# Substitutions in an antibody Fv against molybdopterin converting factor subunit 1

The target was molybdopterin converting factor subunit 1 from Marinomonas.

Target sequence: MHKLDVVFFASLRESLGKEKVTIELDKVTSIEEIKQAVASLLDNPDPLFEEGIQASIDYNFARDSSKVDPESVKEVAFFPPVTGG

Starting Fv, numbered sequentially along each chain: VH: EVQLQQSGAELVKPGASVKLSCTSSGFTGEDSKFQWVKQRPEEGLEWIGRIDHNDGNTKYDPKFQGKATITVDTSSNTAYLQLNSLTSEDTALYYCTRLTVINLRPYSYWGQGTLVTVSA VL: DIQMTQSPASLSASVGETVTITCRASGNVGFLLSWFQQKQGKSPQLLVYSASKLADGVPSRFSGSGSGTQYSLKINSLQPEDFGTYYCQHSFGTPYTFGGGTKLEIK

Computed backbone of the complex, before any changes:
Amino acid sequence: MHKLDVVFFASLRESLGKEKVTIELDKVTSIEEIKQAVASLLDNPDPLFEEGIQASIDYNFARDSSKVDPESVKEVAFFPPVTGG
Amino acid sequence: EVQLQQSGAELVKPGASVKLSCTSSGFTGEDSKFQWVKQRPEEGLEWIGRIDHNDGNTKYDPKFQGKATITVDTSSNTAYLQLNSLTSEDTALYYCTRLTVINLRPYSYWGQGTLVTVSA
Amino acid sequence: DIQMTQSPASLSASVGETVTITCRASGNVGFLLSWFQQKQGKSPQLLVYSASKLADGVPSRFSGSGSGTQYSLKINSLQPEDFGTYYCQHSFGTPYTFGGGTKLEIK
Repeated sequence: MHKLDVVFFASLRESLGKEKVTIELDKVTSIEEIKQAVASLLDNPDPLFEEGIQASIDYNFARDSSKVDPESVKEVAFFPPVTGG
Repeated sequence: EVQLQQSGAELVKPGASVKLSCTSSGFTGEDSKFQWVKQRPEEGLEWIGRIDHNDGNTKYDPKFQGKATITVDTSSNTAYLQLNSLTSEDTALYYCTRLTVINLRPYSYWGQGTLVTVSA
Repeated sequence: DIQMTQSPASLSASVGETVTITCRASGNVGFLLSWFQQKQGKSPQLLVYSASKLADGVPSRFSGSGSGTQYSLKINSLQPEDFGTYYCQHSFGTPYTFGGGTKLEIK
């Protein structure tokens, strides 16, 4: 098992009321699967599924289909679009 | 092994208050919340509220605002449910429950339930 | 707040039959819908999460489906241990309300 931090930035952090959720993984997965799993740990997951929410894997932009290998990845982040929705 | 151990049954008079406890052991999840669920005799499940173990933040179903108060003692991994101004409608079995996510799969843990009986 | 309407409230069936239980949400809960089984005198146990995914150790004769506001739990080839009460619950924001339950009884 490897720990993966799922971090929320900017207005997304404020809307969710949470800056970080830590999950444990031992298999390759996707950003989409991580988003769905983390949603079950949030009081109000709606902001995470709004249009324009972006993702990164260890500070590199990623898509929902991008693969996450828990052996090499320490952080996945979600954040709103920089200049607006 | 994860266990949720709840305090014993309570027999209380109308108008009184009661405080139930739920002690968690063997829990390895990073993020989880203690939740409380009510089940009246021969009736369904009602979500009461939850408390975030890390910061003490609570959320309640509006139906339980003012009736229920949830607290946590992080040093003992124990959550509490206080019920105020008891009436016969509060006679029920009260469960504590926790959720963890491992390898993207949820695991739902439930205590054995605490029976509260409100009787004159 | 989202209310869950579960139907039927009770259902009689024989071992070997296939049954379907439904849950309708008053608002979109996405795929964040779970099903629980409660046997008499026992705590609830998670069967299905994310609308259609089986919890660990749950037999494949159980299946969940649905999206948005409409969800179903199907039990193929009922076994004696399947009789009890079934509840749906959404997790699309607090309060995490339950459906009213479906009591599945032996015919």

Every structure here, and every gain, loss or tie in binding, was computed rather than measured.

## Light CDR3 and the heavy-chain rim

The first mutant carried light G93K and was predicted to bind better than the starting design. Light Gly93, in CDR3, had only grazed the target loop at Asp43, Asn44 and Pro45, and the lysine likewise only brushed Asp43 and Asn44. Elsewhere, target Asp43 gained a salt bridge from heavy Lys33 and a hydrogen bond from light Tyr96. Heavy Asp31 lost its salt bridge to target Lys18, and heavy Leu104 and light Leu32 lost some packing.

The benefit was therefore probably indirect: replacing a flexible glycine may have steadied the loop, and a positive charge may have suited the acidic surface nearby. This mutant became the template, the best design so far and the base for further substitutions.

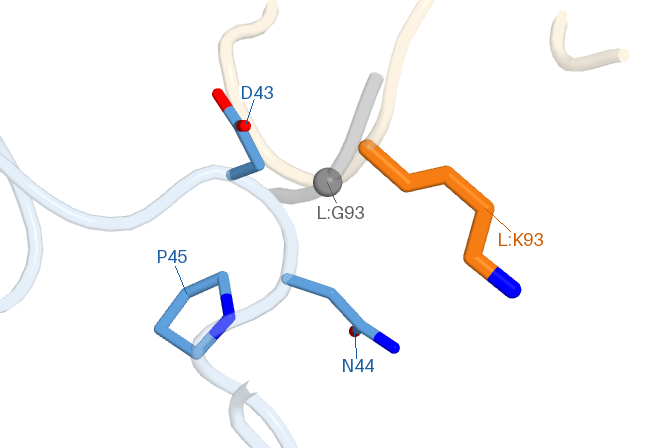
Light G93K, with the old side chain in gray, the new one in orange, and target Asp43, Asn44 and Pro45 in blue. These views use one predicted model apiece and draw its polar contacts as dashes; only those that persist from model to model count as bonds in the text.

Benchmarked against the template, heavy E30K ranked about equally for predicted binding. Heavy Glu30, in CDR1, had formed a salt bridge with target Lys3, whereas the lysine hardly reached that residue. Since even a charge reversal made little difference, this ion pair probably contributed little, as is common for exposed ones. The template was kept.

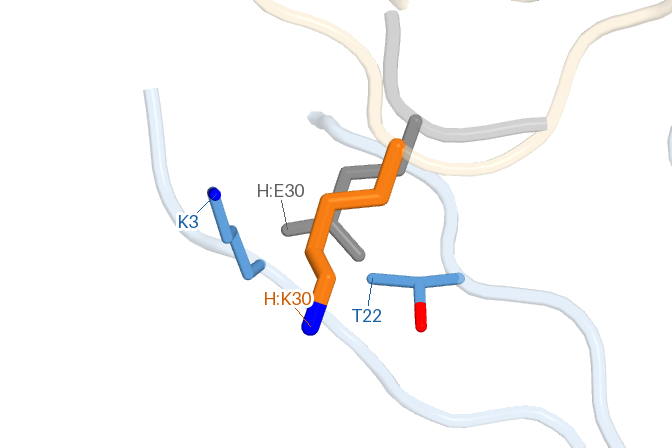
Heavy E30K beside target Lys3 and Thr22.

The modelled interaction with the target benefited from heavy H53V + light F92V. Neither histidine nor valine at heavy 53, in CDR2, made a lasting target contact, and both phenylalanine and valine at light 92 rested against target Asp46. Around them, heavy Leu104 regained packing on target Leu25, while target Asn44 gained packing from light Lys93 and a backbone hydrogen bond with light Thr94. Heavy Glu30 lost its salt bridge, and heavy Asp31 released target Val21 and Thr22.

The fit seemed to shift from heavy CDR1 toward the two CDR3 loops, although neither substitution could be credited alone. Both entered the template.

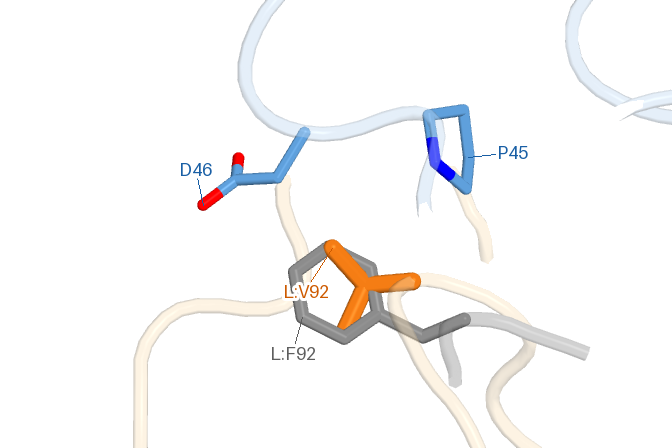
Light F92V beside target Pro45 and Asp46.

## Heavy CDR3 and neighbouring light-chain sites

With heavy N103D, the predicted affinity for the target fell. Heavy Asn103, in CDR3, had lain against target Met1 and Leu25 and hydrogen-bonded to both the backbone and the side chain of target Asp26. Aspartate kept the packing and the bond to the backbone, and even added contacts with target Glu24 and Lys27, but it lost the side-chain bond.

The two residues are nearly the same shape, but the asparagine amide can donate a hydrogen bond to a carboxylate, while a charged aspartate repels one. That difference probably outweighed the added contacts, and the template retained asparagine.

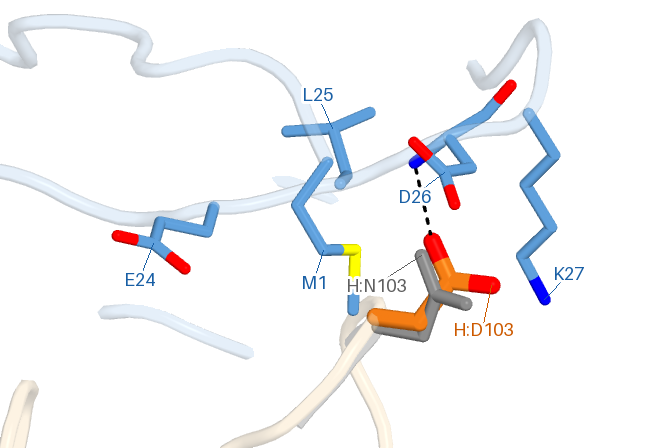
Heavy N103D among target Met1, Glu24, Leu25, Asp26 and Lys27.

Heavy R105Y left the binder's computed hold on the target about as it was. Heavy Arg105 had sat near the like charge of target Lys27, and the tyrosine found no stable partner. Heavy CDR1 picked up some packing, while light Val92 lost its contact with target Asp46. Any repulsion relieved was apparently small or offset, and the substitution was not carried forward.

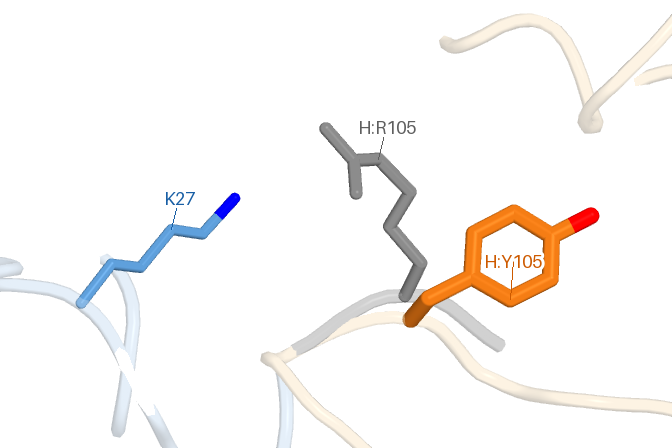
Heavy R105Y near target Lys27.

In predicted binding, the heavy N103E + light V92R mutant was impaired. Glutamate at heavy 103 still bonded to the backbone of target Asp26, but it lost the side-chain bond and placed a negative charge beside that acid. Light Arg92 kept valine's packing on target Asp46 and added a salt bridge, while light Thr94 lost its bond to target Asn44. The resemblance to heavy N103D made the glutamate the likelier cause, but the arginine's own effect could not be separated. Neither was kept.

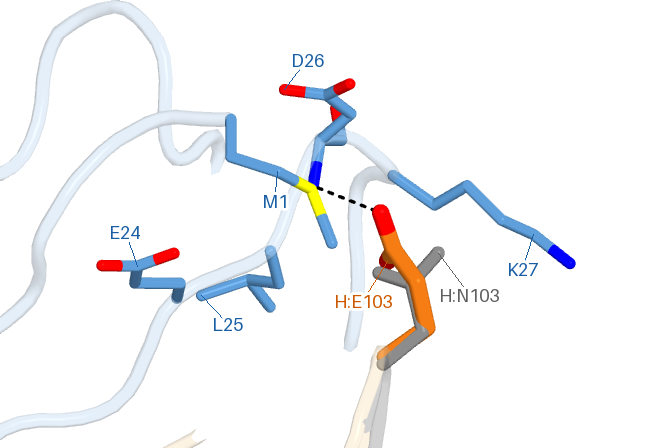
Heavy N103E among target Met1, Glu24, Leu25, Asp26 and Lys27.

Versus the template, heavy V101I + N103G was predicted to bind far worse. Heavy Val101 had touched Leu41 in the target helix, and the longer isoleucine reached Ser40 as well. Glycine at heavy 103 made a main-chain hydrogen bond with target Glu24, but gave up the asparagine's packing and both bonds to target Asp26. Removing that side chain, and perhaps loosening the loop, was a plausible source of the large drop, though the isoleucine may have shared in it. The template stood.

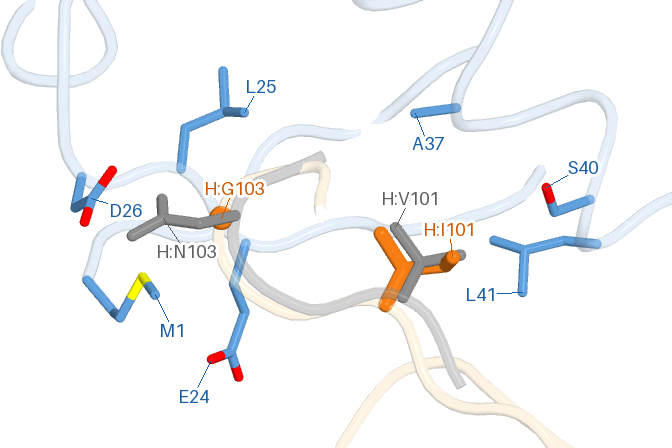
Heavy V101I + N103G with target Met1, Glu24, Leu25, Asp26, Ala37, Ser40 and Leu41.

Compared with the template, light L32N + S91Y ranked lower for predicted binding. Light Leu32, in CDR1, had packed against target Pro45, whereas asparagine only skimmed Ala39, Pro45 and Phe49. Light Ser91 had scarcely met the target, and tyrosine there reached target Ser40. Light Tyr96 also gained a hydrogen bond to target Asp43. A polar amide may have suited the nonpolar patch poorly, or the bulky tyrosine may have disturbed the fit. Both substitutions were dropped.

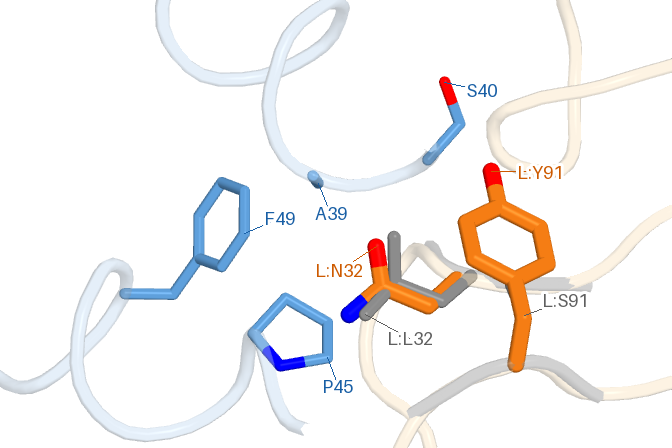
Light L32N + S91Y with target Ala39, Ser40, Pro45 and Phe49.

The modelled interaction suffered greatly with heavy N103F. The ring spread over target Met1, Glu24, Leu25 and Asp26, but both hydrogen bonds to Asp26 vanished, and neighbouring heavy Leu104 lost contact with target Ile34. Broader packing apparently could not replace well-placed polar bonds. Across these mutants, those that lost one bond to target Asp26 fared worse, and those that lost both fared far worse. Heavy Asn103 stayed.

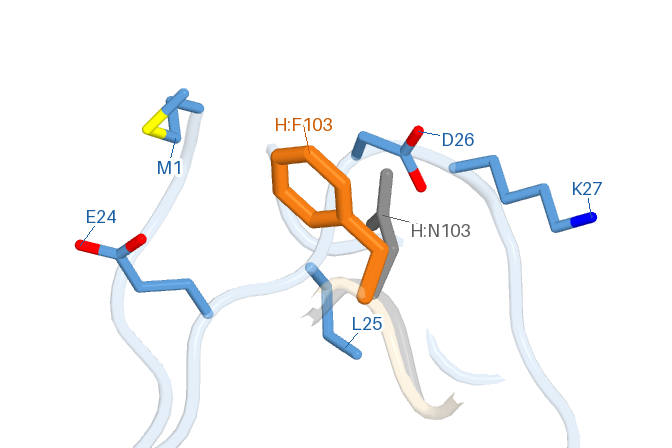
Heavy N103F among target Met1, Glu24, Leu25, Asp26 and Lys27.

## Around target Asp46, Phe49 and Lys27

With light V92I, the expected affinity stayed about where it was. Isoleucine leaned on target Asp46 just as valine had, so its extra carbon seemed to find nothing useful to do. The template kept valine.

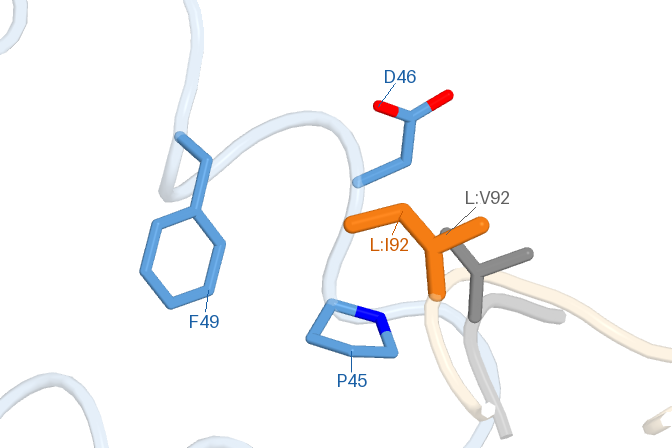
Light V92I beside target Pro45, Asp46 and Phe49.

Heavy R105K left the predicted grip on the target much the same. Arginine had been close to target Lys27, while lysine kept the positive charge but made no persistent contact. As with tyrosine, ending that close approach brought no clear benefit, and the template was unchanged.

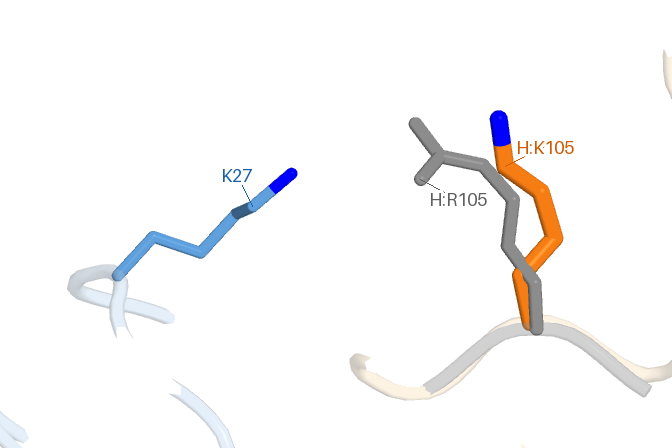
Heavy R105K near target Lys27.

In computed binding, the light F31T + V92S mutant was essentially unchanged. Light Phe31, in CDR1, had packed against target Gln36 and Phe49. Threonine held neither, and light Lys53 lost a hydrogen bond to target Gln36. Meanwhile, serine at light 92 exchanged packing on target Asp46 for a hydrogen bond to it. That bond may have compensated for the missing ring, or the ring may have mattered little; a tie in a double mutant could not distinguish the two. Neither substitution was adopted.

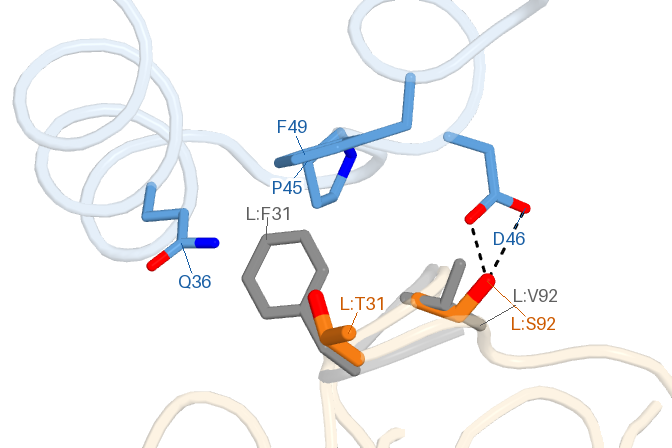
Light F31T + V92S with target Gln36, Pro45, Asp46 and Phe49.

Relative to the template, light F31R was predicted to bind worse. Arginine also gave up the packing on target Gln36 and Phe49, and this time no new contact replaced it. This supported the idea that the ring was useful and that serine had compensated earlier, although a penalty peculiar to arginine remained possible. Light Phe31 was retained.

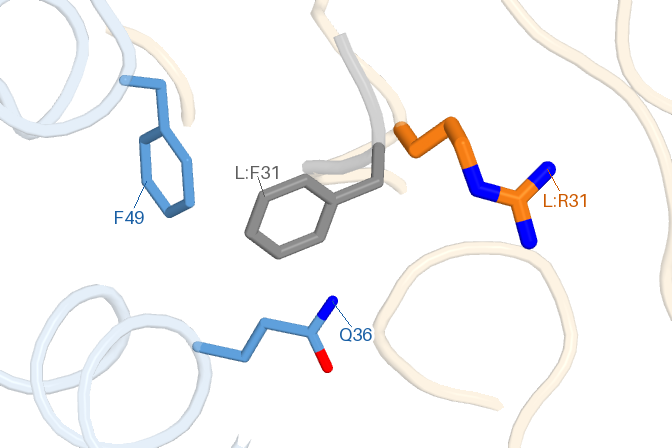
Light F31R beside target Gln36 and Phe49.

Set against the template, light G30K ranked higher for predicted binding. Light Gly30 had made no sustained contact, whereas lysine lay along target Asp46 and Phe49 and formed a salt bridge with Asp46. Light Leu32 now reached target Phe49 too, and light Val92 gained a main-chain hydrogen bond with target Asp46, though heavy Leu104 lost its packing on target Ile34.

Lysine probably suited this spot because it offered a hydrocarbon stem to the aromatic ring and a positive tip to the acid, without sacrificing an existing side chain. It joined the template.

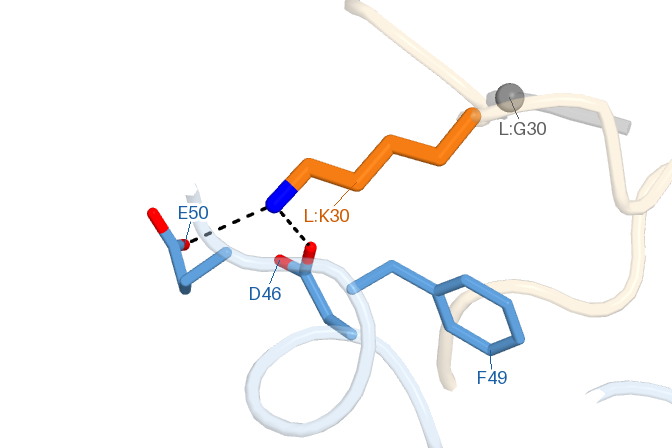
Light G30K beside target Asp46, Phe49 and Glu50.

On this new template, the modelled interaction was largely unaffected by heavy R105K. Neither arginine nor lysine engaged the target consistently, in keeping with the earlier tolerance at this position. Arginine remained.

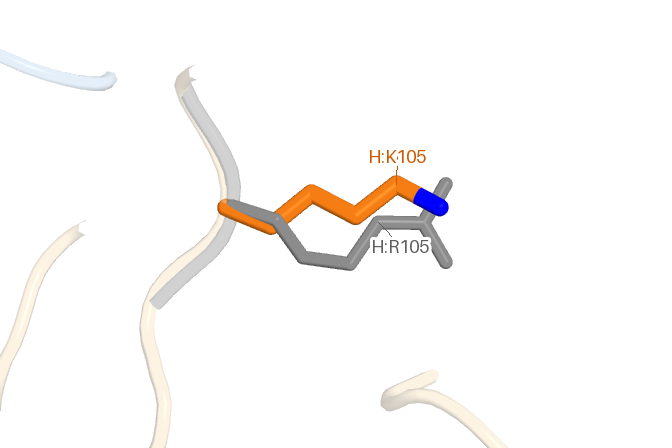
Heavy R105K, with no target residue near enough to be drawn.

## The interface as a whole

The best design carried heavy H53V + light G30K + light F92V + light G93K. It was predicted to bind far better than the starting Fv, and its interface was modelled with confidence.

Final sequence: VH: EVQLQQSGAELVKPGASVKLSCTSSGFTGEDSKFQWVKQRPEEGLEWIGRIDVNDGNTKYDPKFQGKATITVDTSSNTAYLQLNSLTSEDTALYYCTRLTVINLRPYSYWGQGTLVTVSA VL: DIQMTQSPASLSASVGETVTITCRASGNVKFLLSWFQQKQGKSPQLLVYSASKLADGVPSRFSGSGSGTQYSLKINSLQPEDFGTYYCQHSVKTPYTFGGGTKLEIK

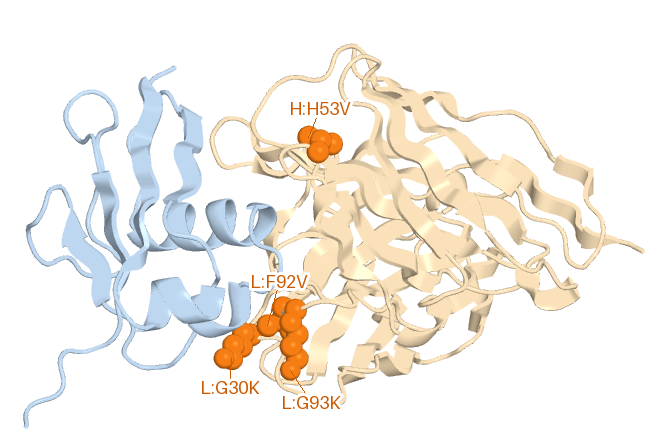
The whole final complex, with the target in pale blue, the binder in pale orange, and side chains that differ from the start as orange spheres.

The predictions favored a binder that held two regions of the target. In the first, heavy CDR3 supplied an amide, Asn103, to hydrogen-bond with target Asp26. Aliphatic side chains flanked it, with heavy Val101 on target Leu41 and heavy Leu104 on target Leu25, Thr29 and Ala37. Light Lys53 added a salt bridge to Glu33 on the same target helix.

In the second region, from target Asp43 to Phe49, the predictions favored positive charge combined with nonpolar packing. Heavy Lys33 and Arg50 paired with target Asp43, light Lys30 paired with target Asp46, and light Lys93 rested on target Asn44. Light Thr94 and Tyr96 supplied hydrogen bonds along this loop. An aromatic residue at light 31 and a leucine at light 32 appeared to suit the surface around target Pro45 and Phe49.

Heavy 30 and 105 tolerated the replacements tried, and light 92 accepted valine or isoleucine about equally. The predictions argued against arginine at light 31, against light L32N + S91Y as a pair, and above all against trading the hydrogen bonds of heavy Asn103 for an acid, a bulky ring or, probably, a glycine.